Engineer: What surface of the target, a WGR domain-containing protein from a Thorarchaeota archaeon, does this 81-residue minibinder cover?

Analyst: It covers one face of a beta sheet and the helix beside it, where hydrophobic patches lie among several basic side chains. All structures and binding effects here are computed estimates, with no experimental test behind them.

Engineer: The target sequence is: MGTNSKSTGQLIQVNPINGTQQFWNGELNGKSVTIHFGKVGTPGHRGSREFPSANAAEQFLALRVRQKLEEGYKPLPLRNNRR

The starting binder is: SSVEDIVDDILDMIMYADPDDIEELKDAIKNLVERLPKEDKKEAAELLYKKFKKKIKSLSDKKIKLFKKFFKFIIKLLFKN

A model of the two together, with the target as the first chain:
Amino acid sequence: MGTNSKSTGQLIQVNPINGTQQFWNGELNGKSVTIHFGKVGTPGHRGSREFPSANAAEQFLALRVRQKLEEGYKPLPLRNNRR
Amino acid sequence: SSVEDIVDDILDMIMYADPDDIEELKDAIKNLVERLPKEDKKEAAELLYKKFKKKIKSLSDKKIKLFKKFFKFIIKLLFKN
């Protein structure tokens, strides 16, 4: 179980309305969760929420990631620029 | 114009936001709306409503309910003094 950085990494989905690619990621920092999302290639939008405890924030972020994957978001592997 | 930029930023957020993320977005939306002059808020509301209607067509019933709450929050902010 990871106890260092609690970033979800980048999740990617094709928007079913307009066919554009959109991204989503989350970051856990203590009791705070920050989400970052938008159209791929743009700065996007950020939002944050404080939770009553670090455990609550971690559980929230884990649940939210599961929800995104169930909706069709796929993890983006790390940039593969070695080849 | 700066009003168009603010409205476009809010519209973009609405287009790409997941209704499940609404609580995380409340402060960001509040900051954007507070930058709109009073005289532009009616036009902003009309543009937002058009985008909201388009977005709803793509949502499941569960997410529609959440997104309507989000839209009501935005509208309350627009007309709050």

How do they meet?

Analyst: The binder's first helix lies against target Phe37 and His45. The acidic loop that follows faces target Arg64 and Lys68, and the second helix reaches target Ile35 and Arg49.

Engineer: Does Asp12Thr, in the binder's first helix, help or hurt?

Analyst: It hurts, with a large drop in predicted binding. Asp12 rests against target His45 and hydrogen bonds to it, whereas threonine makes no lasting target contact. Binder Tyr16 and Ala17 also lose touch with target Phe37, and Tyr16 loses its hydrogen bond to target Thr20, although binder Asp27 gains one to the backbone of target Ser48. The carboxylate probably suits the histidine in a way a short, branched alcohol cannot. The starting sequence remains the working design.

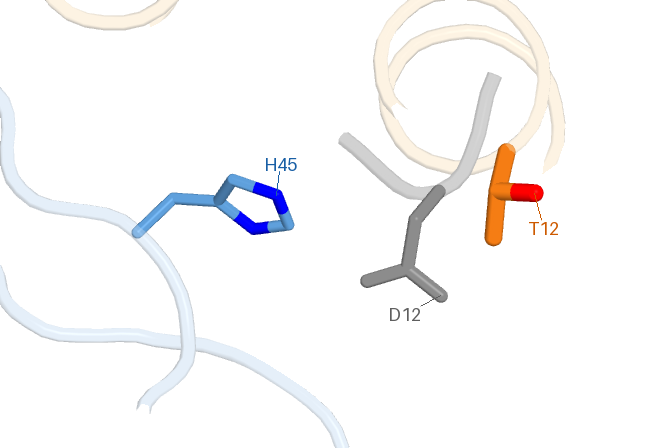
Asp12Thr beside target His45, with the old side chain in gray, the new one in orange and target residues in blue. The close-ups each come from a single predicted structure, whose polar contacts are dashed; only those that persist from model to model count as bonds in the text.

Engineer: Is the Leu32Tyr variant, altered in the second helix, predicted to bind more strongly?

Analyst: Yes, it appears to bind more strongly. Leucine has no persistent contact with the target, but tyrosine hydrogen bonds to target His45, presumably thanks to its longer reach and polar tip. Binder Asp27 also gains a hydrogen bond to the backbone of target Ser48. Binder Glu24 now touches target Gly47, giving up its backbone hydrogen bond with target Ser48 and its salt bridges to target Arg49 and Arg64. Tyr32 joins the working design.

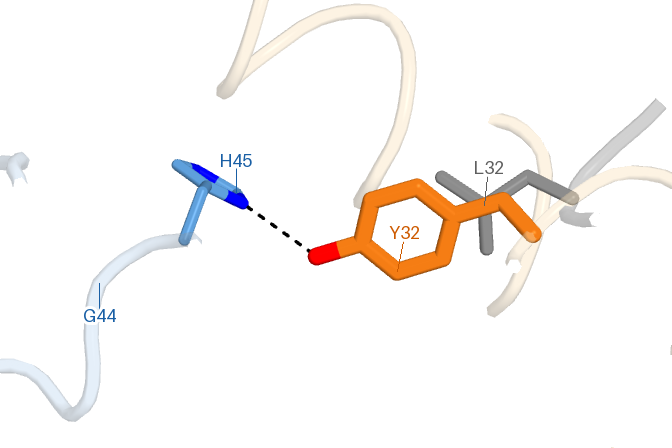
Leu32Tyr with target Gly44 and His45.

Engineer: Could you say whether Asp18Tyr, in the loop after the first helix, is a favourable change?

Analyst: No, it is predicted to be highly unfavourable. Asp18 forms a salt bridge with target Lys68, though it also sits near the like charge of target Glu71. Tyrosine lies against target Lys68, Glu71 and Tyr73 but cannot form that bridge. Even with binder Glu24 regaining its bridge to target Arg64, the variant falls well short, suggesting that negative charge matters more here than extra contact area. Asp18 stays.

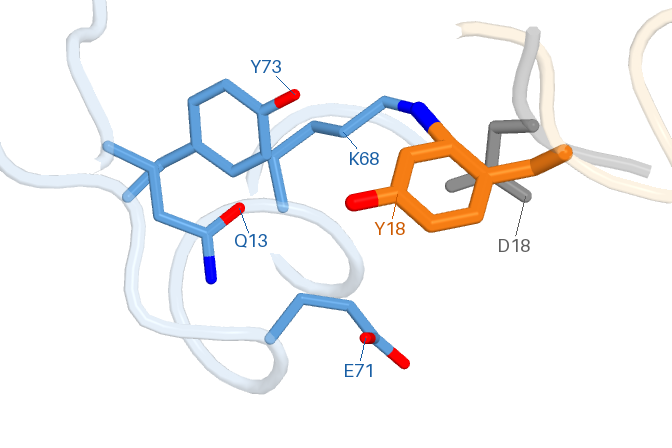
Asp18Tyr with target Gln13, Lys68, Glu71 and Tyr73.

Engineer: Can Met13Ala, Asp20Glu and Glu24Ala together be regarded as beneficial for engaging the target?

Analyst: Yes, the prediction is that they are beneficial. In the first helix, Ala13 keeps methionine's contact and backbone hydrogen bond with target His45 but no longer reaches target Phe37. In the loop, Glu20 still leans on target Arg64, without aspartate's backbone hydrogen bond. In the second helix, Ala24 stays against target Ile35 and Gly47 while letting go of Arg49 and Phe60. Binder Asp18 gains a salt bridge to target Arg64, and binder Leu25 eases away from target Phe37.

Smaller side chains may let the binder settle better against the sheet, but no single mutation can be credited. All three enter the working design.

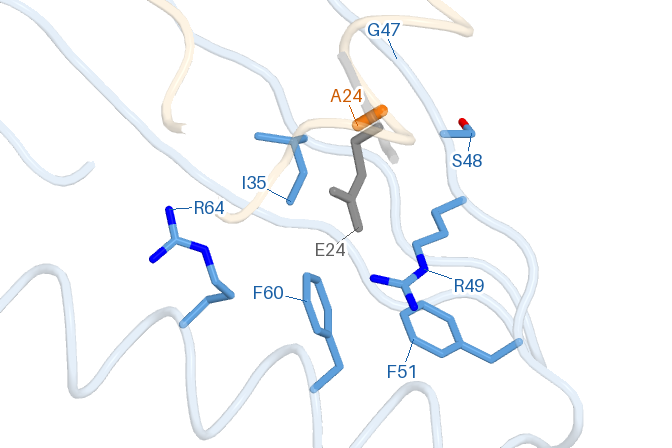
Glu24Ala with target Ile35, Gly47, Ser48, Arg49, Phe51, Phe60 and Arg64.

Engineer: Does combining Asp18Trp, Asp21Tyr and Glu23Lys help or hurt?

Analyst: It hurts the predicted binding severely. In the working design, Asp18 pairs with target Arg64 and Lys68. Asp21, in the same loop, pairs with target Arg64, hydrogen bonds to target Trp24 and touches target Ile35, while Glu23 in the second helix lies against target Arg49. The variant cannot be placed reliably on the target, so its contacts are unknown. Replacing three acids with two bulky rings and a positive charge plausibly clashes with this basic surface, though the blame cannot be divided. None is kept.

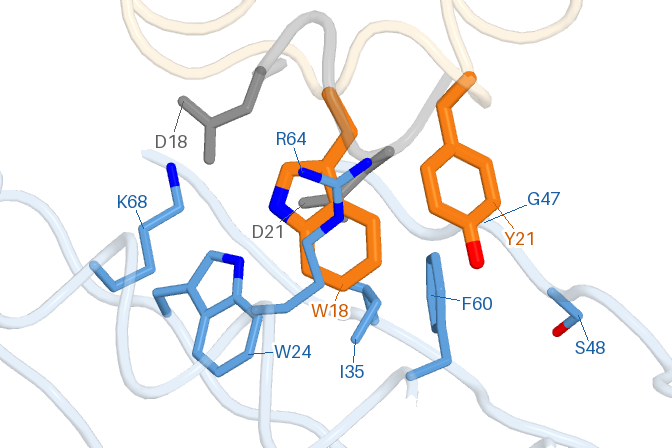
Asp18Trp and Asp21Tyr with target Trp24, Ile35, Gly47, Ser48, Phe60, Arg64 and Lys68.

Engineer: Is the variant with Asp9Ser, Lys42Asp and Phe52Ala predicted to bind more strongly?

Analyst: No, it appears comparable. Binder position 9, in the first helix, only grazes target His45 as either aspartate or serine. Positions 42 and 52, in the third helix, have no regular target contact before or after. The working design is unchanged.

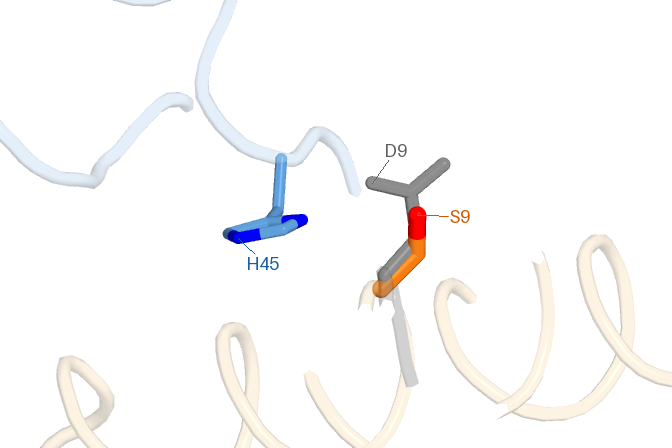
Asp9Ser near target His45.

Engineer: Would Lys30Arg, Glu39Lys and Tyr49Lys together be favourable?

Analyst: They are predicted to be neutral, neither favourable nor harmful. Binder position 30 is in the second helix and the other two are in the third, and none engages the target with either side chain. Binder Glu20 is no longer close to the like charge of target Glu71, but that brings no evident gain. These mutations are left out.

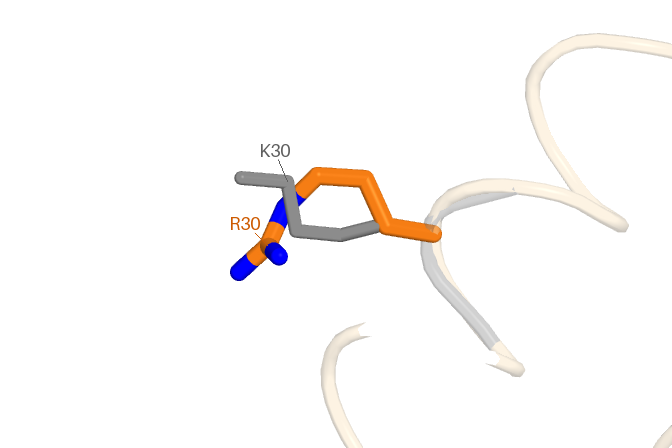
Lys30Arg, with no target residue near enough to be drawn.

Engineer: Can Lys54Glu, in the third helix, be regarded as beneficial?

Analyst: No, it is computed to be inconsequential. Neither lysine nor glutamate holds a contact with the target, so the reversed charge is probably too remote to matter. Lys54 remains.

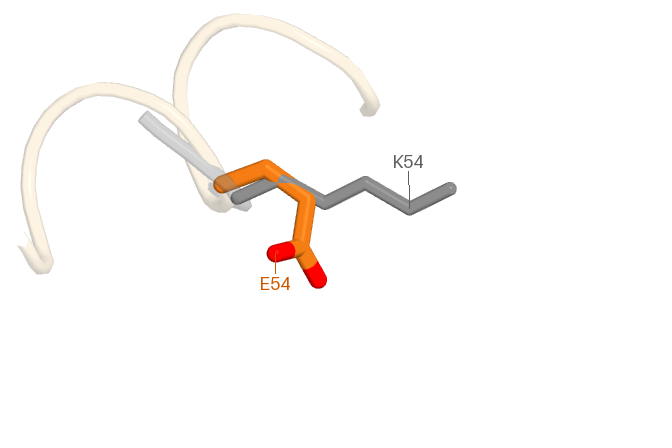
Lys54Glu, with no target residue within drawing range.

Engineer: Does Ala28Thr, in the second helix, help or hurt?

Analyst: It hurts, and the predicted loss is large. Alanine just brushes target Arg46 and Gly47, while threonine hydrogen bonds to the Arg46 backbone. Its neighbours rearrange: binder Ala24 gains contact and a backbone hydrogen bond with target Ser48, and binder Leu25 meets target Phe37. Binder Asp27, however, loses its contact with target Gly47 and its hydrogen bond to Ser48.

With so much gained, the contacts alone do not explain the size of the drop. One possibility is that a branched side chain crowds the spot where helix meets strand. Ala28 is retained.

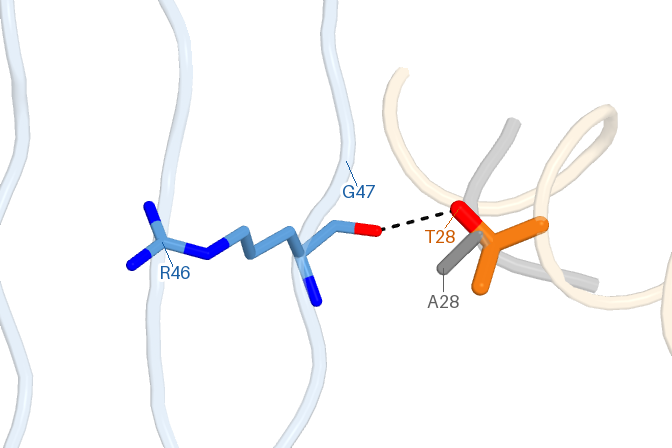
Ala28Thr with target Arg46 and Gly47.

Engineer: Is the variant carrying Asp12Asn, Tyr16Asp and Glu20Phe predicted to bind more strongly?

Analyst: No, it appears to bind more weakly. Asn12 loses aspartate's hydrogen bond and only skims target His45. Tyr16, also in the first helix, spreads over target Gln22, Phe37, Gly38 and Lys39. Aspartate there still touches Phe37 and Gly38 and forms a salt bridge with Lys39, but loses Gln22. Phe20 rests on target Arg64 as glutamate does. The loss at target His45 echoes Asp12Thr and may contribute, but these three effects cannot be separated. The working design stands.

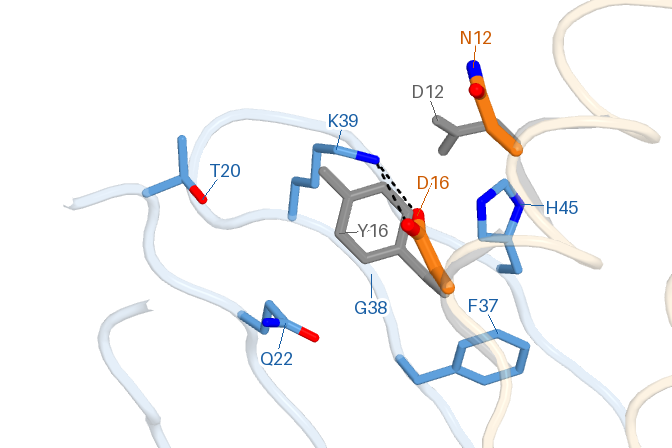
Tyr16Asp and Asp12Asn with target Thr20, Gln22, Phe37, Gly38, Lys39 and His45.

Engineer: Could you say whether Tyr49Lys is favourable on its own?

Analyst: It is neutral in the prediction, as it is alongside Lys30Arg and Glu39Lys. This third-helix position forms no stable contact with the target as tyrosine or lysine, and the binder keeps Tyr49.

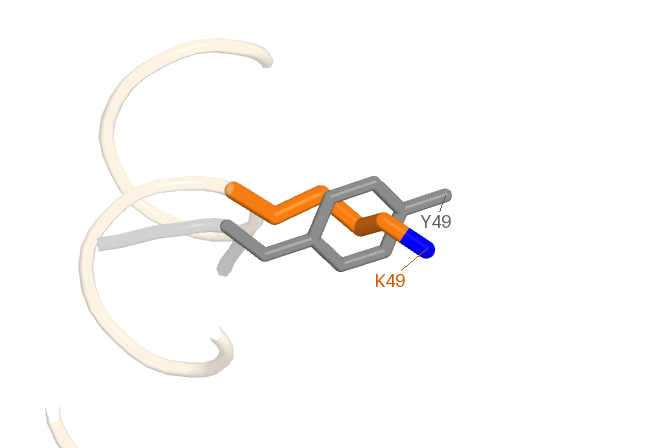
Tyr49Lys, with no target residue close enough to show.

Engineer: Can Lys80Ala, near the binder's C terminus, be regarded as beneficial?

Analyst: No, its predicted effect is negligible. Neither residue engages the target from this tail. Elsewhere, binder Ala13 picks up contact with target Phe37 and binder Glu20 moves away from target Glu71, with no apparent benefit. The mutation is not adopted.

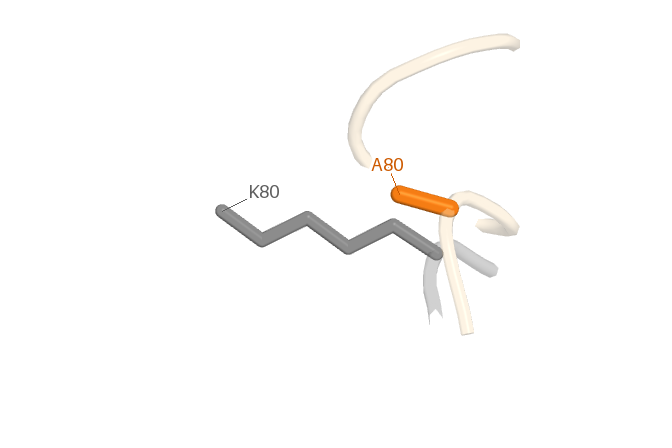
Lys80Ala, with no target residue nearby to draw.

Engineer: Does Asp9Ser alone help or hurt?

Analyst: Neither, according to the model. Both side chains make only glancing contact with target His45. Unlike binder Asp12, one helical turn along, this aspartate seems too peripheral for its carboxylate to matter. It stays in the working design.

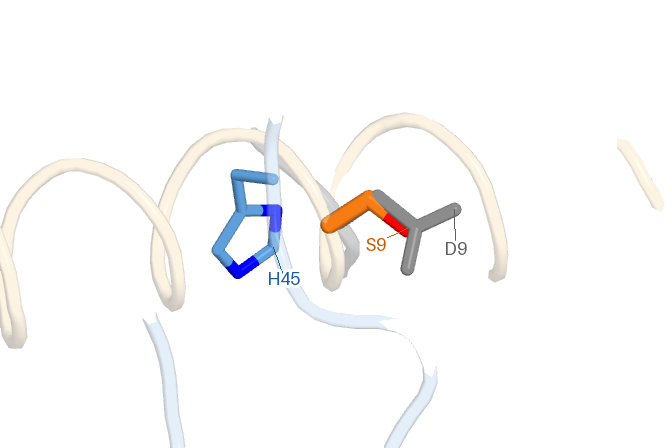
Asp9Ser as a single mutation, with target His45.

Engineer: Is the Ala45Ile variant, changed in the third helix, predicted to bind more strongly?

Analyst: No, it looks about the same. Isoleucine adds hydrophobic bulk, but like alanine it finds no steady partner on the target. The binder keeps Ala45.

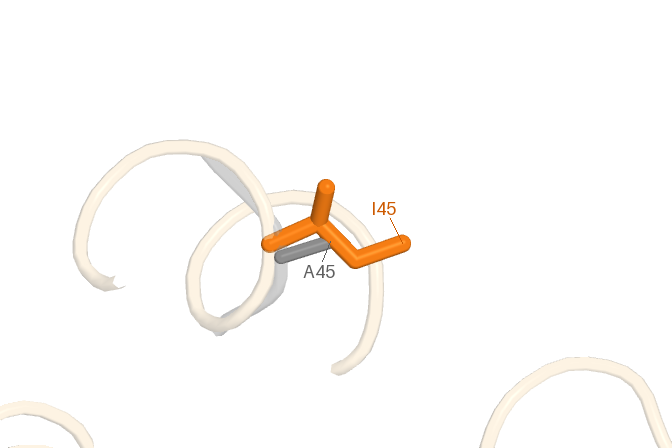
Ala45Ile, with no target residue close enough to appear.

Engineer: Would Leu25Ile, Asp27Leu and Tyr32Gln, all in the second helix, be favourable together?

Analyst: No, they are predicted to be unfavourable. Ile25 sits against target Ile35 and Phe37, where leucine only grazes Phe37, and binder Ala24 gains contact with target Ser48. But Asp27 lies along target Gly47 and Ser48 and hydrogen bonds to the Ser48 backbone, while Leu27 scarcely reaches Ser48. Gln32 loses tyrosine's hydrogen bond to target His45, and binder Ala17 loses target Phe37.

The lost polar contacts probably outweigh the added packing. That fits the earlier gain from Leu32Tyr, though this variant isolates no one mutation. All three are set aside.

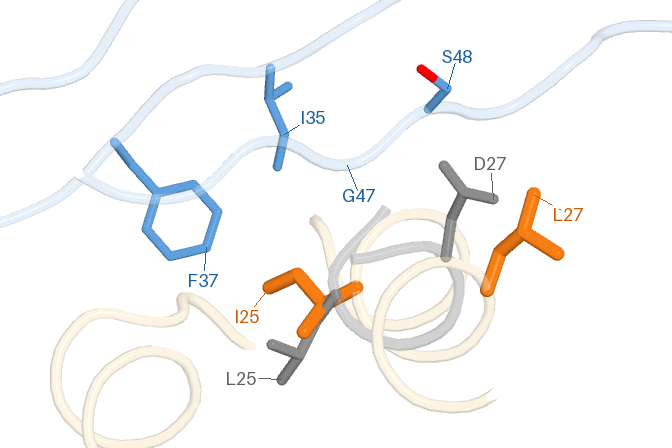
Asp27Leu and Leu25Ile with target Ile35, Phe37, Gly47 and Ser48.

Engineer: Can Glu20Arg, in the loop, be regarded as beneficial?

Analyst: No, it makes little predicted difference. Glutamate lies against target Arg64, near the like charge of target Glu71. Arginine forms a salt bridge with Glu71 and touches target Arg64 and Gln67, but brings positive charge close to Arg64 and Lys68. Binder Asp18 gains contact with target Lys68, while binder Tyr16 loses target Phe37. On such a mixed patch, the gains and costs may simply cancel. Glu20 stays.

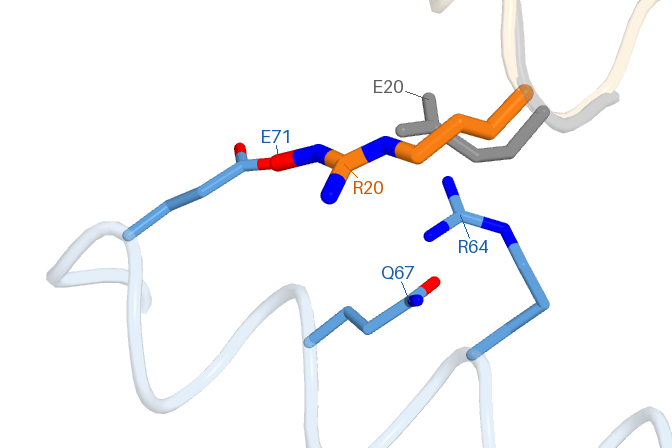
Glu20Arg with target Arg64, Gln67 and Glu71.

Engineer: Which design comes out best overall?

Analyst: The one carrying Met13Ala, Asp20Glu, Glu24Ala and Leu32Tyr. It is predicted to bind far better than the starting design, and its interface is modelled with confidence. Its sequence is: SSVEDIVDDILDAIMYADPEDIEALKDAIKNYVERLPKEDKKEAAELLYKKFKKKIKSLSDKKIKLFKKFFKFIIKLLFKN

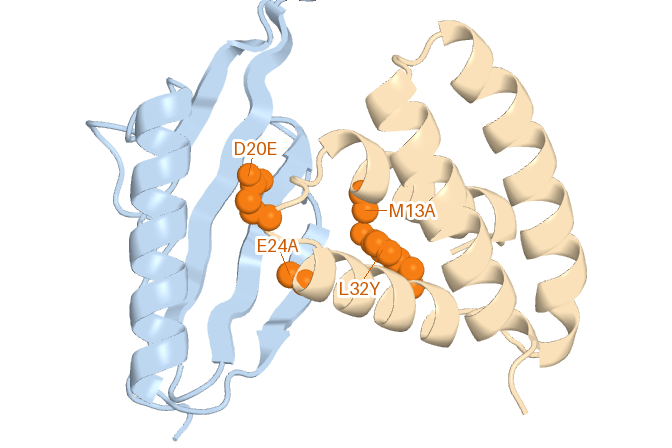
The whole final complex, with the target in pale blue, the binder in pale orange and side chains that differ from the start as orange spheres.

Engineer: So what does this target want from a binder?

Analyst: The predictions favour two hydrogen-bonding side chains at target His45, supplied by binder Asp12 and Tyr32. They also favour an acidic loop, with Asp18 pairing with target Arg64 and Lys68, and Asp21 engaging target Arg64 and Trp24. Along the sheet, binder Tyr16 covers target Phe37 through Lys39, and Asp27 bonds to the target Ser48 backbone. Alanine suits binder position 28 and is accommodated at 13 and 24, although the evidence for those two, as for Tyr16, Asp21 and Asp27, comes only from combined mutations.

Binder position 20 tolerates either charge, and the changes tried at position 9, in the third helix and in the tail offer little. The predictions argue against removing the carboxylate at 12, replacing the loop's aspartates with aromatic rings, or putting threonine at 28, even when the replacement makes new contacts.